# Reviewing a minibinder against a Chitinophagaceae sigma-70 factor

The starting design was an 80-residue minibinder, modelled with its first strand, its helix and its C-terminal loop lying against a largely helical site on an RNA polymerase sigma-70 factor from Chitinophagaceae. All structures and outcomes described here were computed, and none was measured.

Target sequence: MTLHANDISALQQRIAAESDQQAYKALYLHFQPWLYQFAYSFIKSHELAEEIVSDVFIRVWQKRTQLLGVENLRLYLYVSTKNHALNYLQKMRRNRSFSLDELSVEITSIQAGPDQLLITKEMHDRVTLAVNQLPLRCKMIFKLVKEDGLKYREVAELLGISVKTVEAQITLAVKKLGNTIRFEAGRSTPLNSNPGD

Starting design: MEVEVLDVKIYEGYIEVEMKLRNSDGKSATVVVRDYTKDGSITVEVIKSSSDDDDDDIEYFKEDAKLVYRILKAFFLPNQ

Predicted starting complex, target first:
Amino acid sequence: MTLHANDISALQQRIAAESDQQAYKALYLHFQPWLYQFAYSFIKSHELAEEIVSDVFIRVWQKRTQLLGVENLRLYLYVSTKNHALNYLQKMRRNRSFSLDELSVEITSIQAGPDQLLITKEMHDRVTLAVNQLPLRCKMIFKLVKEDGLKYREVAELLGISVKTVEAQITLAVKKLGNTIRFEAGRSTPLNSNPGD
Amino acid sequence: MEVEVLDVKIYEGYIEVEMKLRNSDGKSATVVVRDYTKDGSITVEVIKSSSDDDDDDIEYFKEDAKLVYRILKAFFLPNQ
């Protein structure tokens, strides 16, 4: 993701106040891959996931003047995507409820942060494998927080669960994945230790 | 070095990780790493150590805990 929170707010204002089609396109291009993956986790169809994201953004444009009242556009887009996906599932399955256990979550590679130079390819591959072995509920919450950048309260609101449940699932994920950390034992002064001792 | 993550607390502007570290010599320490993310300071507190009377061992555990924390942050903890 190349857009920061301030950049998103600027696009939001240009869309809402000026009907700025270039800002609208920029917002779409930024969010489409993330919302697509999120929609796909529910609908398990590439074509329907594309349609859901398209429908979400058509509504964003149609209701654009109301965007000034939206305090958290990122969360708004995710909620809208979830609601569209659940509506399709209800029509297709004749189901009336949503369950986290029915999701499909695909993680191809975990993106490490700015400190990637501290991490070997072997460690990266081990972590990616371990993440994909997480229980599905845990994996979805972890992905939304770590990859999609949602805050705990946002994930809780999005999924209809308590903040404490989000915390517990993140803790579980970190505990399971933390056990994959190995580095050279017996080295007393690795290049990452503080000098002088 | 073997790592066991015991607890994780994530709040706005603050991350806390409790971990147990065990080196190849069989020595261990329980450590709490606190990341005050708004000012970028990271503190490390050794809560329990098999080597309480060896200041060098304590400092090595603190340095290893910082390394472990940076790995956890890079892979598993939110950027904010």

On the binder's first strand, Val5, Leu6 and Val8 ran along the target helix carrying Val174, Lys175 and Gly178. The binder's Met1, Asp64, Leu67 and Val68 gathered around the target's Phe183. Further along the binder's helix, Arg70 lay against the target's Leu118, Ile71 and Leu72 met its Ile181, and Phe75 and Phe76 reached a hydrophobic surface around its Val127. Each variant was compared with the template, meaning the best design up to that point.

## V3S

V3S was predicted to be neutral, and the template was kept. The binder's Val3, on the first strand, had only grazed the target's Gly178, Asn179 and Ile181, and serine did the same. With so little contact, the valine probably had little hydrophobic burial to lose.

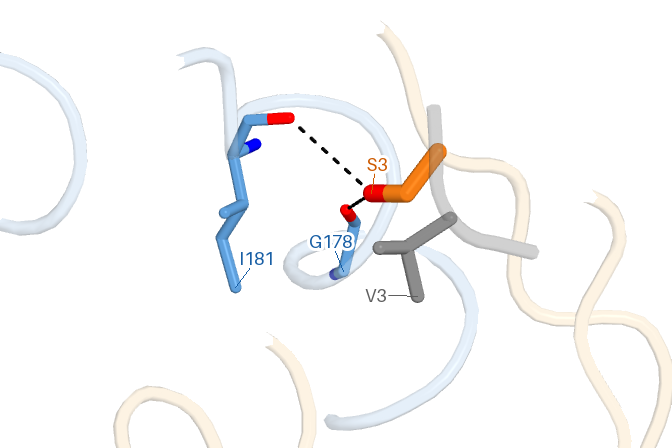
V3S beside the target's Gly178 and Ile181, with the old side chain in gray, the new one in orange and target residues in blue. Throughout, dashed lines are the polar contacts of just the one model drawn; the text follows the consensus of the predictions, so the two can differ.

## E12H/L72K

E12H/L72K ranked worse and was dropped. The binder's Glu12 sat in a loop without lasting target contact, whereas Leu72, on the helix, had rested against the target's Ile181. The variant could not be placed reliably, so its contacts were unknown. A charged lysine on a hydrophobic surface was the likelier cause, although neither change was tested alone.

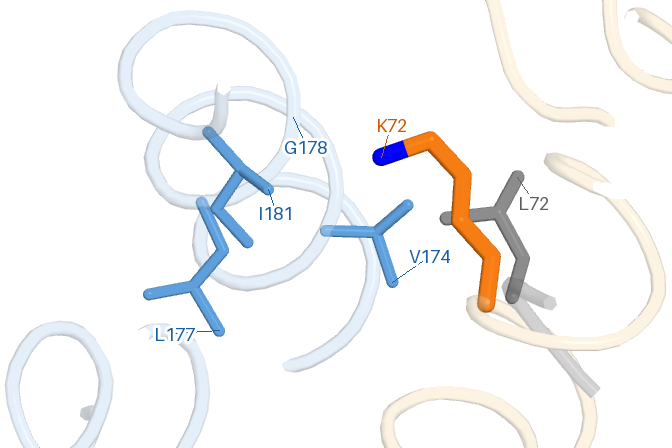
L72K with the target's Val174, Leu177, Gly178 and Ile181.

## R70N

The model found R70N tolerated but no better, so the template stood. On the binder's helix, Arg70 had leaned on the target's Leu118, while the shorter asparagine held no persistent contact. In this pose, that packing apparently contributed little.

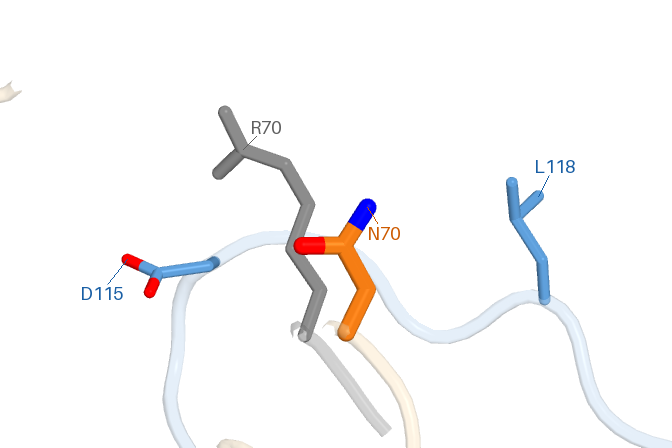
R70N near the target's Asp115 and Leu118.

## L77V

L77V came out level in the prediction and was not kept. The binder's Leu77, in the loop after the helix, had touched the target's Val174. The smaller valine gave that up, while its backbone formed a hydrogen bond to the target's Lys146, an exchange that may have roughly balanced.

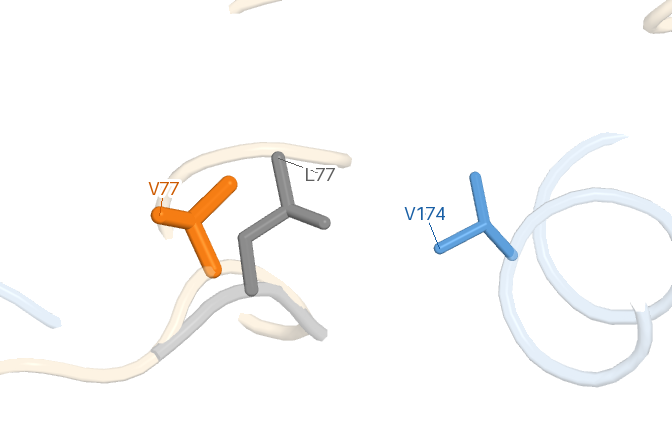
L77V next to the target's Val174.

## S24L/E63Q

S24L/E63Q ranked about the same as the template, which was retained. Neither the binder's loop position 24 nor its helix position 63 engaged the target consistently, before or after. Adding a hydrophobic group and removing a charge away from the interface made no evident difference.

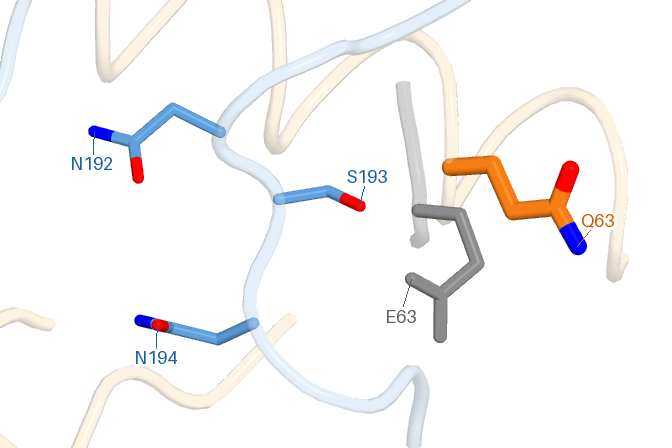
E63Q with the target's Asn192, Ser193 and Asn194.

## P78S/N79D

P78S/N79D was predicted to be beneficial and became the template. In the binder's C-terminal loop, Pro78 had sat against the target's Val145, whereas serine only brushed Val145 and Lys146. The binder's Asn79 had been marginally in contact with that same lysine, and the new aspartate made a hydrogen bond from its backbone to the target's Lys151.

The pose also shifted, bringing the binder's Val3 onto the target's Phe183, and the binder's Leu67 and Ile71 onto the target's Leu118. The binder's Asp64 and Phe75 left the target's Phe183 and Ala112, respectively. Removing proline may have freed the loop to settle, and an acidic residue could suit the nearby lysines, but the two effects could not be separated.

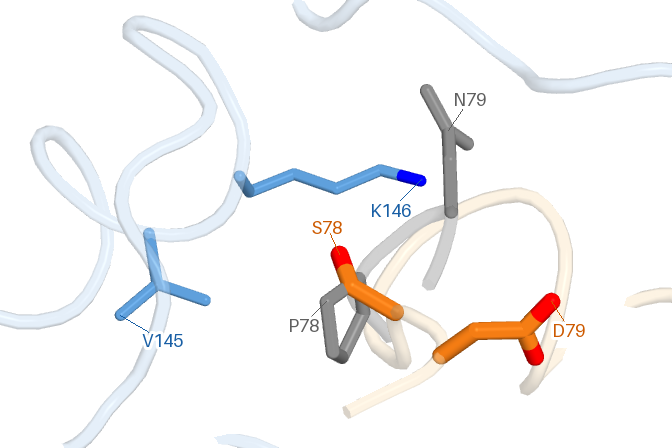
P78S/N79D beside the target's Val145 and Lys146.

## V8L

By the model, V8L was about as likely to bind as the template, and it was set aside. On the binder's first strand, leucine kept the valine's contact with the target's Val174 and also reached Thr171. However, the binder's Val3 and Ile71 came off the target's Phe183, and its Val5 left the target's Gly178. The extra reach seemed to redistribute packing without improving it.

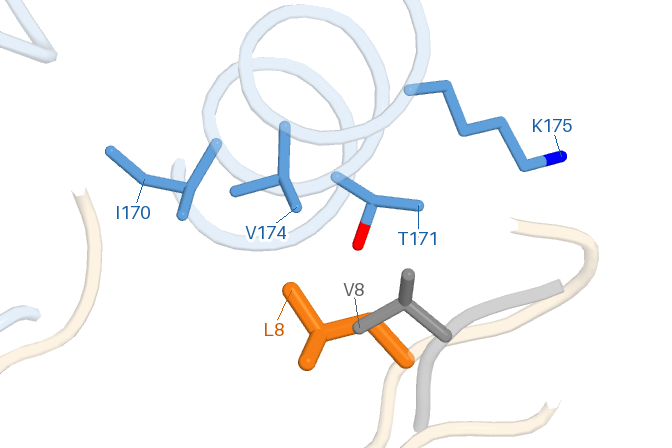
V8L with the target's Ile170, Thr171, Val174 and Lys175.

## E4T/R70Y

E4T/R70Y came out behind in the prediction and was discarded. The binder's Glu4, on the first strand, had only skimmed the target's Asn179. In this template, the binder's Arg70 formed a salt bridge with the target's Asp115 as well as resting on Leu118. No dependable pose emerged for the variant. Tyrosine could not supply the charge pairing, a plausible cost, though the threonine may have contributed too.

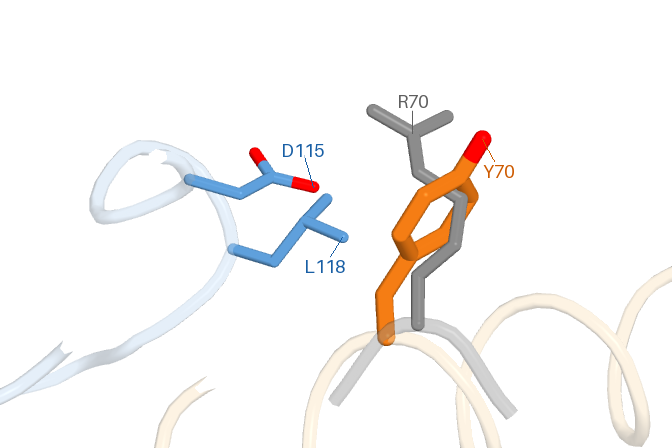
R70Y near the target's Asp115 and Leu118.

## V68I

V68I was predicted to be neutral, leaving the template in place. At this position on the binder's helix, both valine and isoleucine lay against the target's Phe183. The extra methylene group seemed to be accommodated, but it found no new partner.

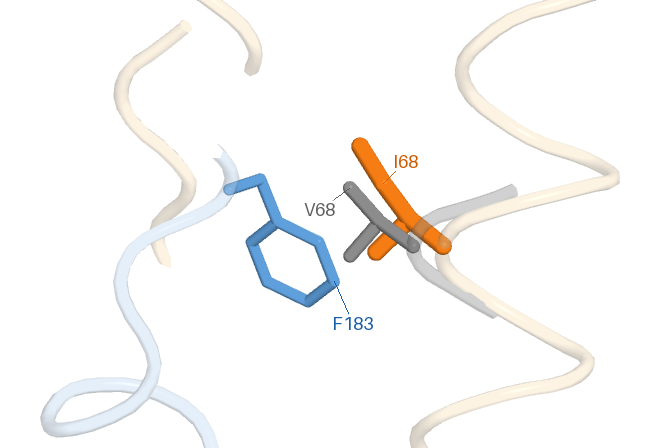
V68I beside the target's Phe183.

## F75L

F75L ranked better and was carried forward. Near the end of the binder's helix, Phe75 had touched the target's Ile110, Ile119, Met123, His124, Val127 and Ile181. Leucine retained only Ile110 and Ile119, and the backbone hydrogen bond between the binder's Ala74 and the target's Gly113 disappeared. These losses did not explain the improvement. One possibility was that the aromatic ring had crowded the site, while leucine stayed hydrophobic and fitted more easily.

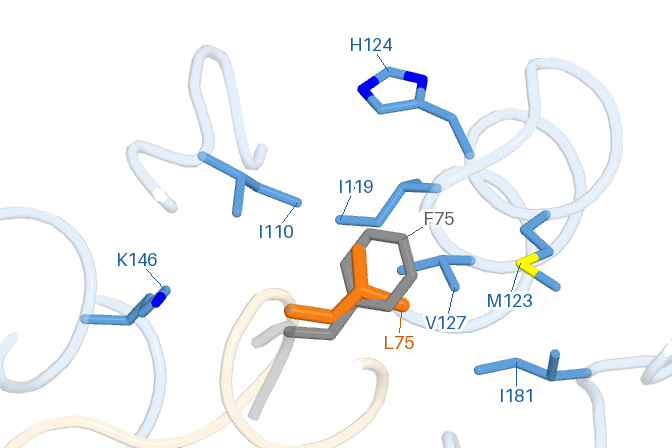
F75L among the target's Ile110, Ile119, Met123, His124, Val127, Lys146 and Ile181.

## R70Q

R70Q was predicted to be deleterious and was not adopted. Where the binder's arginine had paired with the target's Asp115 and rested on Leu118, the shorter, uncharged glutamine only grazed them. The binder's Ile71 also lost the target's Met123. Losing the salt bridge was the likely cost, which would also explain why R70N had been tolerated in the starting pose, where that bridge was not seen.

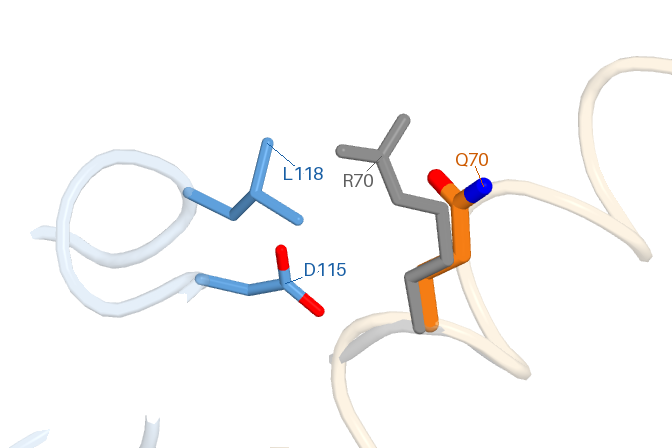
R70Q with the target's Asp115 and Leu118.

## V68W

V68W left the binder less likely to bind, by the model, and was rejected. Like valine, tryptophan on the binder's helix contacted the target's Phe183, but the surrounding packing changed. The binder's Val3, Ile71 and Phe76 lost the target's Phe183, Met123 and Val174, respectively, although the binder's Leu72 picked up that valine. Since isoleucine had been tolerated here, the much larger indole probably exceeded the available room.

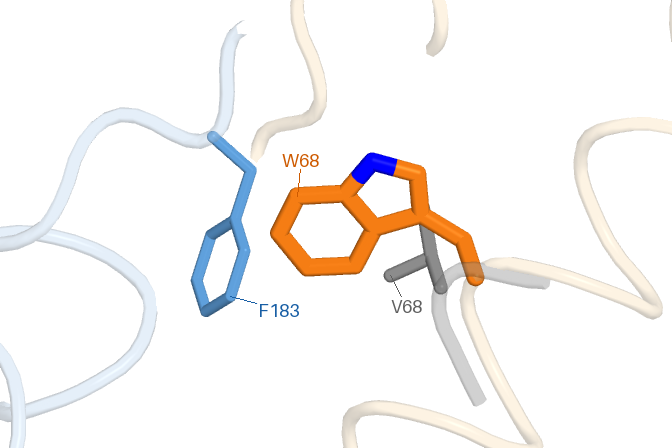
V68W next to the target's Phe183.

## F76K

F76K ranked far worse, and the template kept its phenylalanine. At the end of the binder's helix, Phe76 had nestled among the target's Val127, Phe142, Val174, Leu177 and Ile181. With lysine, the model found no convincing placement for the binder. The change probably removed a central anchor and put a charge where the nonpolar surroundings could not compensate for its loss of water.

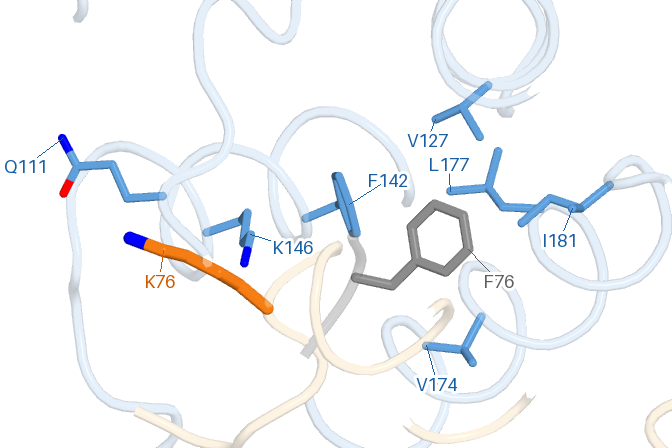
F76K laid onto the template's pose, with the target's Gln111, Val127, Phe142, Lys146, Val174, Leu177 and Ile181.

## V46I/L77I

V46I/L77I came out ahead in the prediction and became the template. Position 46, on the binder's fourth strand, had no regular target contact with either side chain. In the C-terminal loop, Ile77 kept the leucine's contact with the target's Val174 but lacked its backbone hydrogen bond to Lys146. The binder's Val5 also gained the target's Asn179. These small differences did not clearly explain the gain, which could have come from the fit of the loop, the binder's own packing or both.

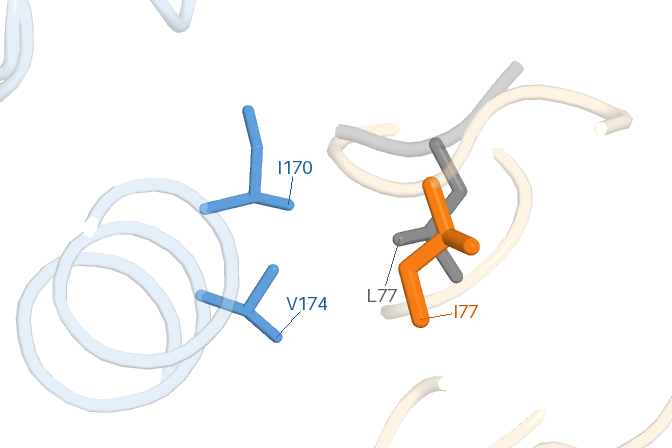
L77I beside the target's Ile170 and Val174.

## V68A

V68A was predicted to be advantageous and was kept. Alanine on the binder's helix still touched the target's Phe183, as valine had. The binder's Met1 now lay against that phenylalanine and formed a backbone-to-backbone hydrogen bond with it, while the binder's Glu2 reached the target's Arg182. In exchange, the binder's Val3, Val5 and Val8 lost the target's Phe183, Asn179 and Thr171, respectively. Taken with the isoleucine and tryptophan variants, this suggested that a small side chain let the target's loop settle against the binder's N-terminus.

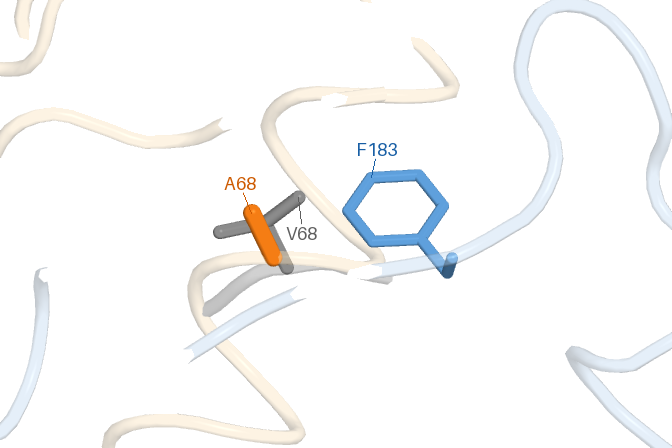
V68A with the target's Phe183.

## E2D/Y60L

E2D/Y60L ranked level with the template and was not carried forward. On the binder's first strand, Glu2 had lain along the target's Arg182, and aspartate formed a salt bridge with it. On the binder's helix, Tyr60 had no lasting target contact, and leucine only brushed the target's Arg187. The new charge pair brought no net gain in this combination, perhaps because it was exposed to water.

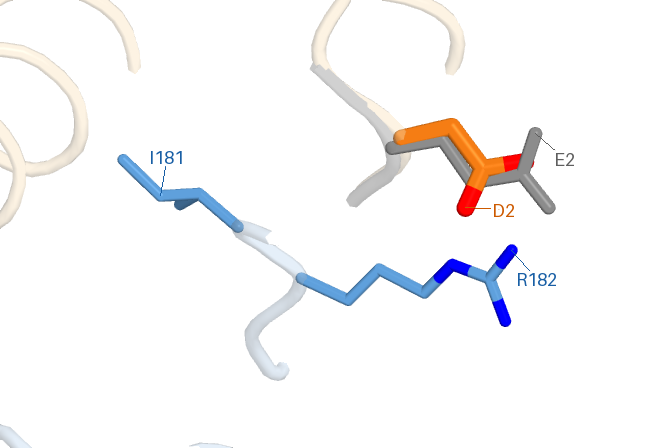
E2D near the target's Ile181 and Arg182.

## The resulting design

The best design combined V46I/V68A/F75L/L77I/P78S/N79D. It ranked far better than the starting design, and its interface was predicted with confidence.

Final design: MEVEVLDVKIYEGYIEVEMKLRNSDGKSATVVVRDYTKDGSITVEIIKSSSDDDDDDIEYFKEDAKLAYRILKALFISDQ

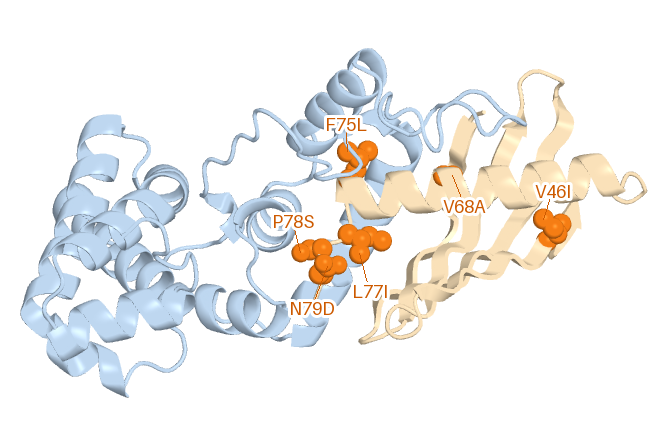
The whole final complex, with the target in pale blue, the binder in pale orange and side chains that differ from the start as orange spheres.

## What the target wants from a binder

The predictions favored a hydrophobic center, with the binder's Phe76 among the target's Val127, Phe142, Val174, Leu177 and Ile181, flanked by the binder's Ile71 and Leu72. More bulk was not generally helpful. Leucine was preferred to phenylalanine at binder position 75, against the target's Ile119, and alanine did best at binder position 68, facing the target's Phe183.

At the edges, the favored design held the binder's Arg70 against the target's Asp115, its Met1 against the target's Phe183, and its first strand along the target's Val174 and Lys175. The binder's Ile77, Ser78 and Asp79 suited the C-terminal loop, though each was favored only as part of a paired change.

The predictions argued most strongly against lysine at binder position 76, and less conclusively against it at 72. They also disfavored tryptophan at 68 and giving up the positive charge at 70 once the salt bridge had formed.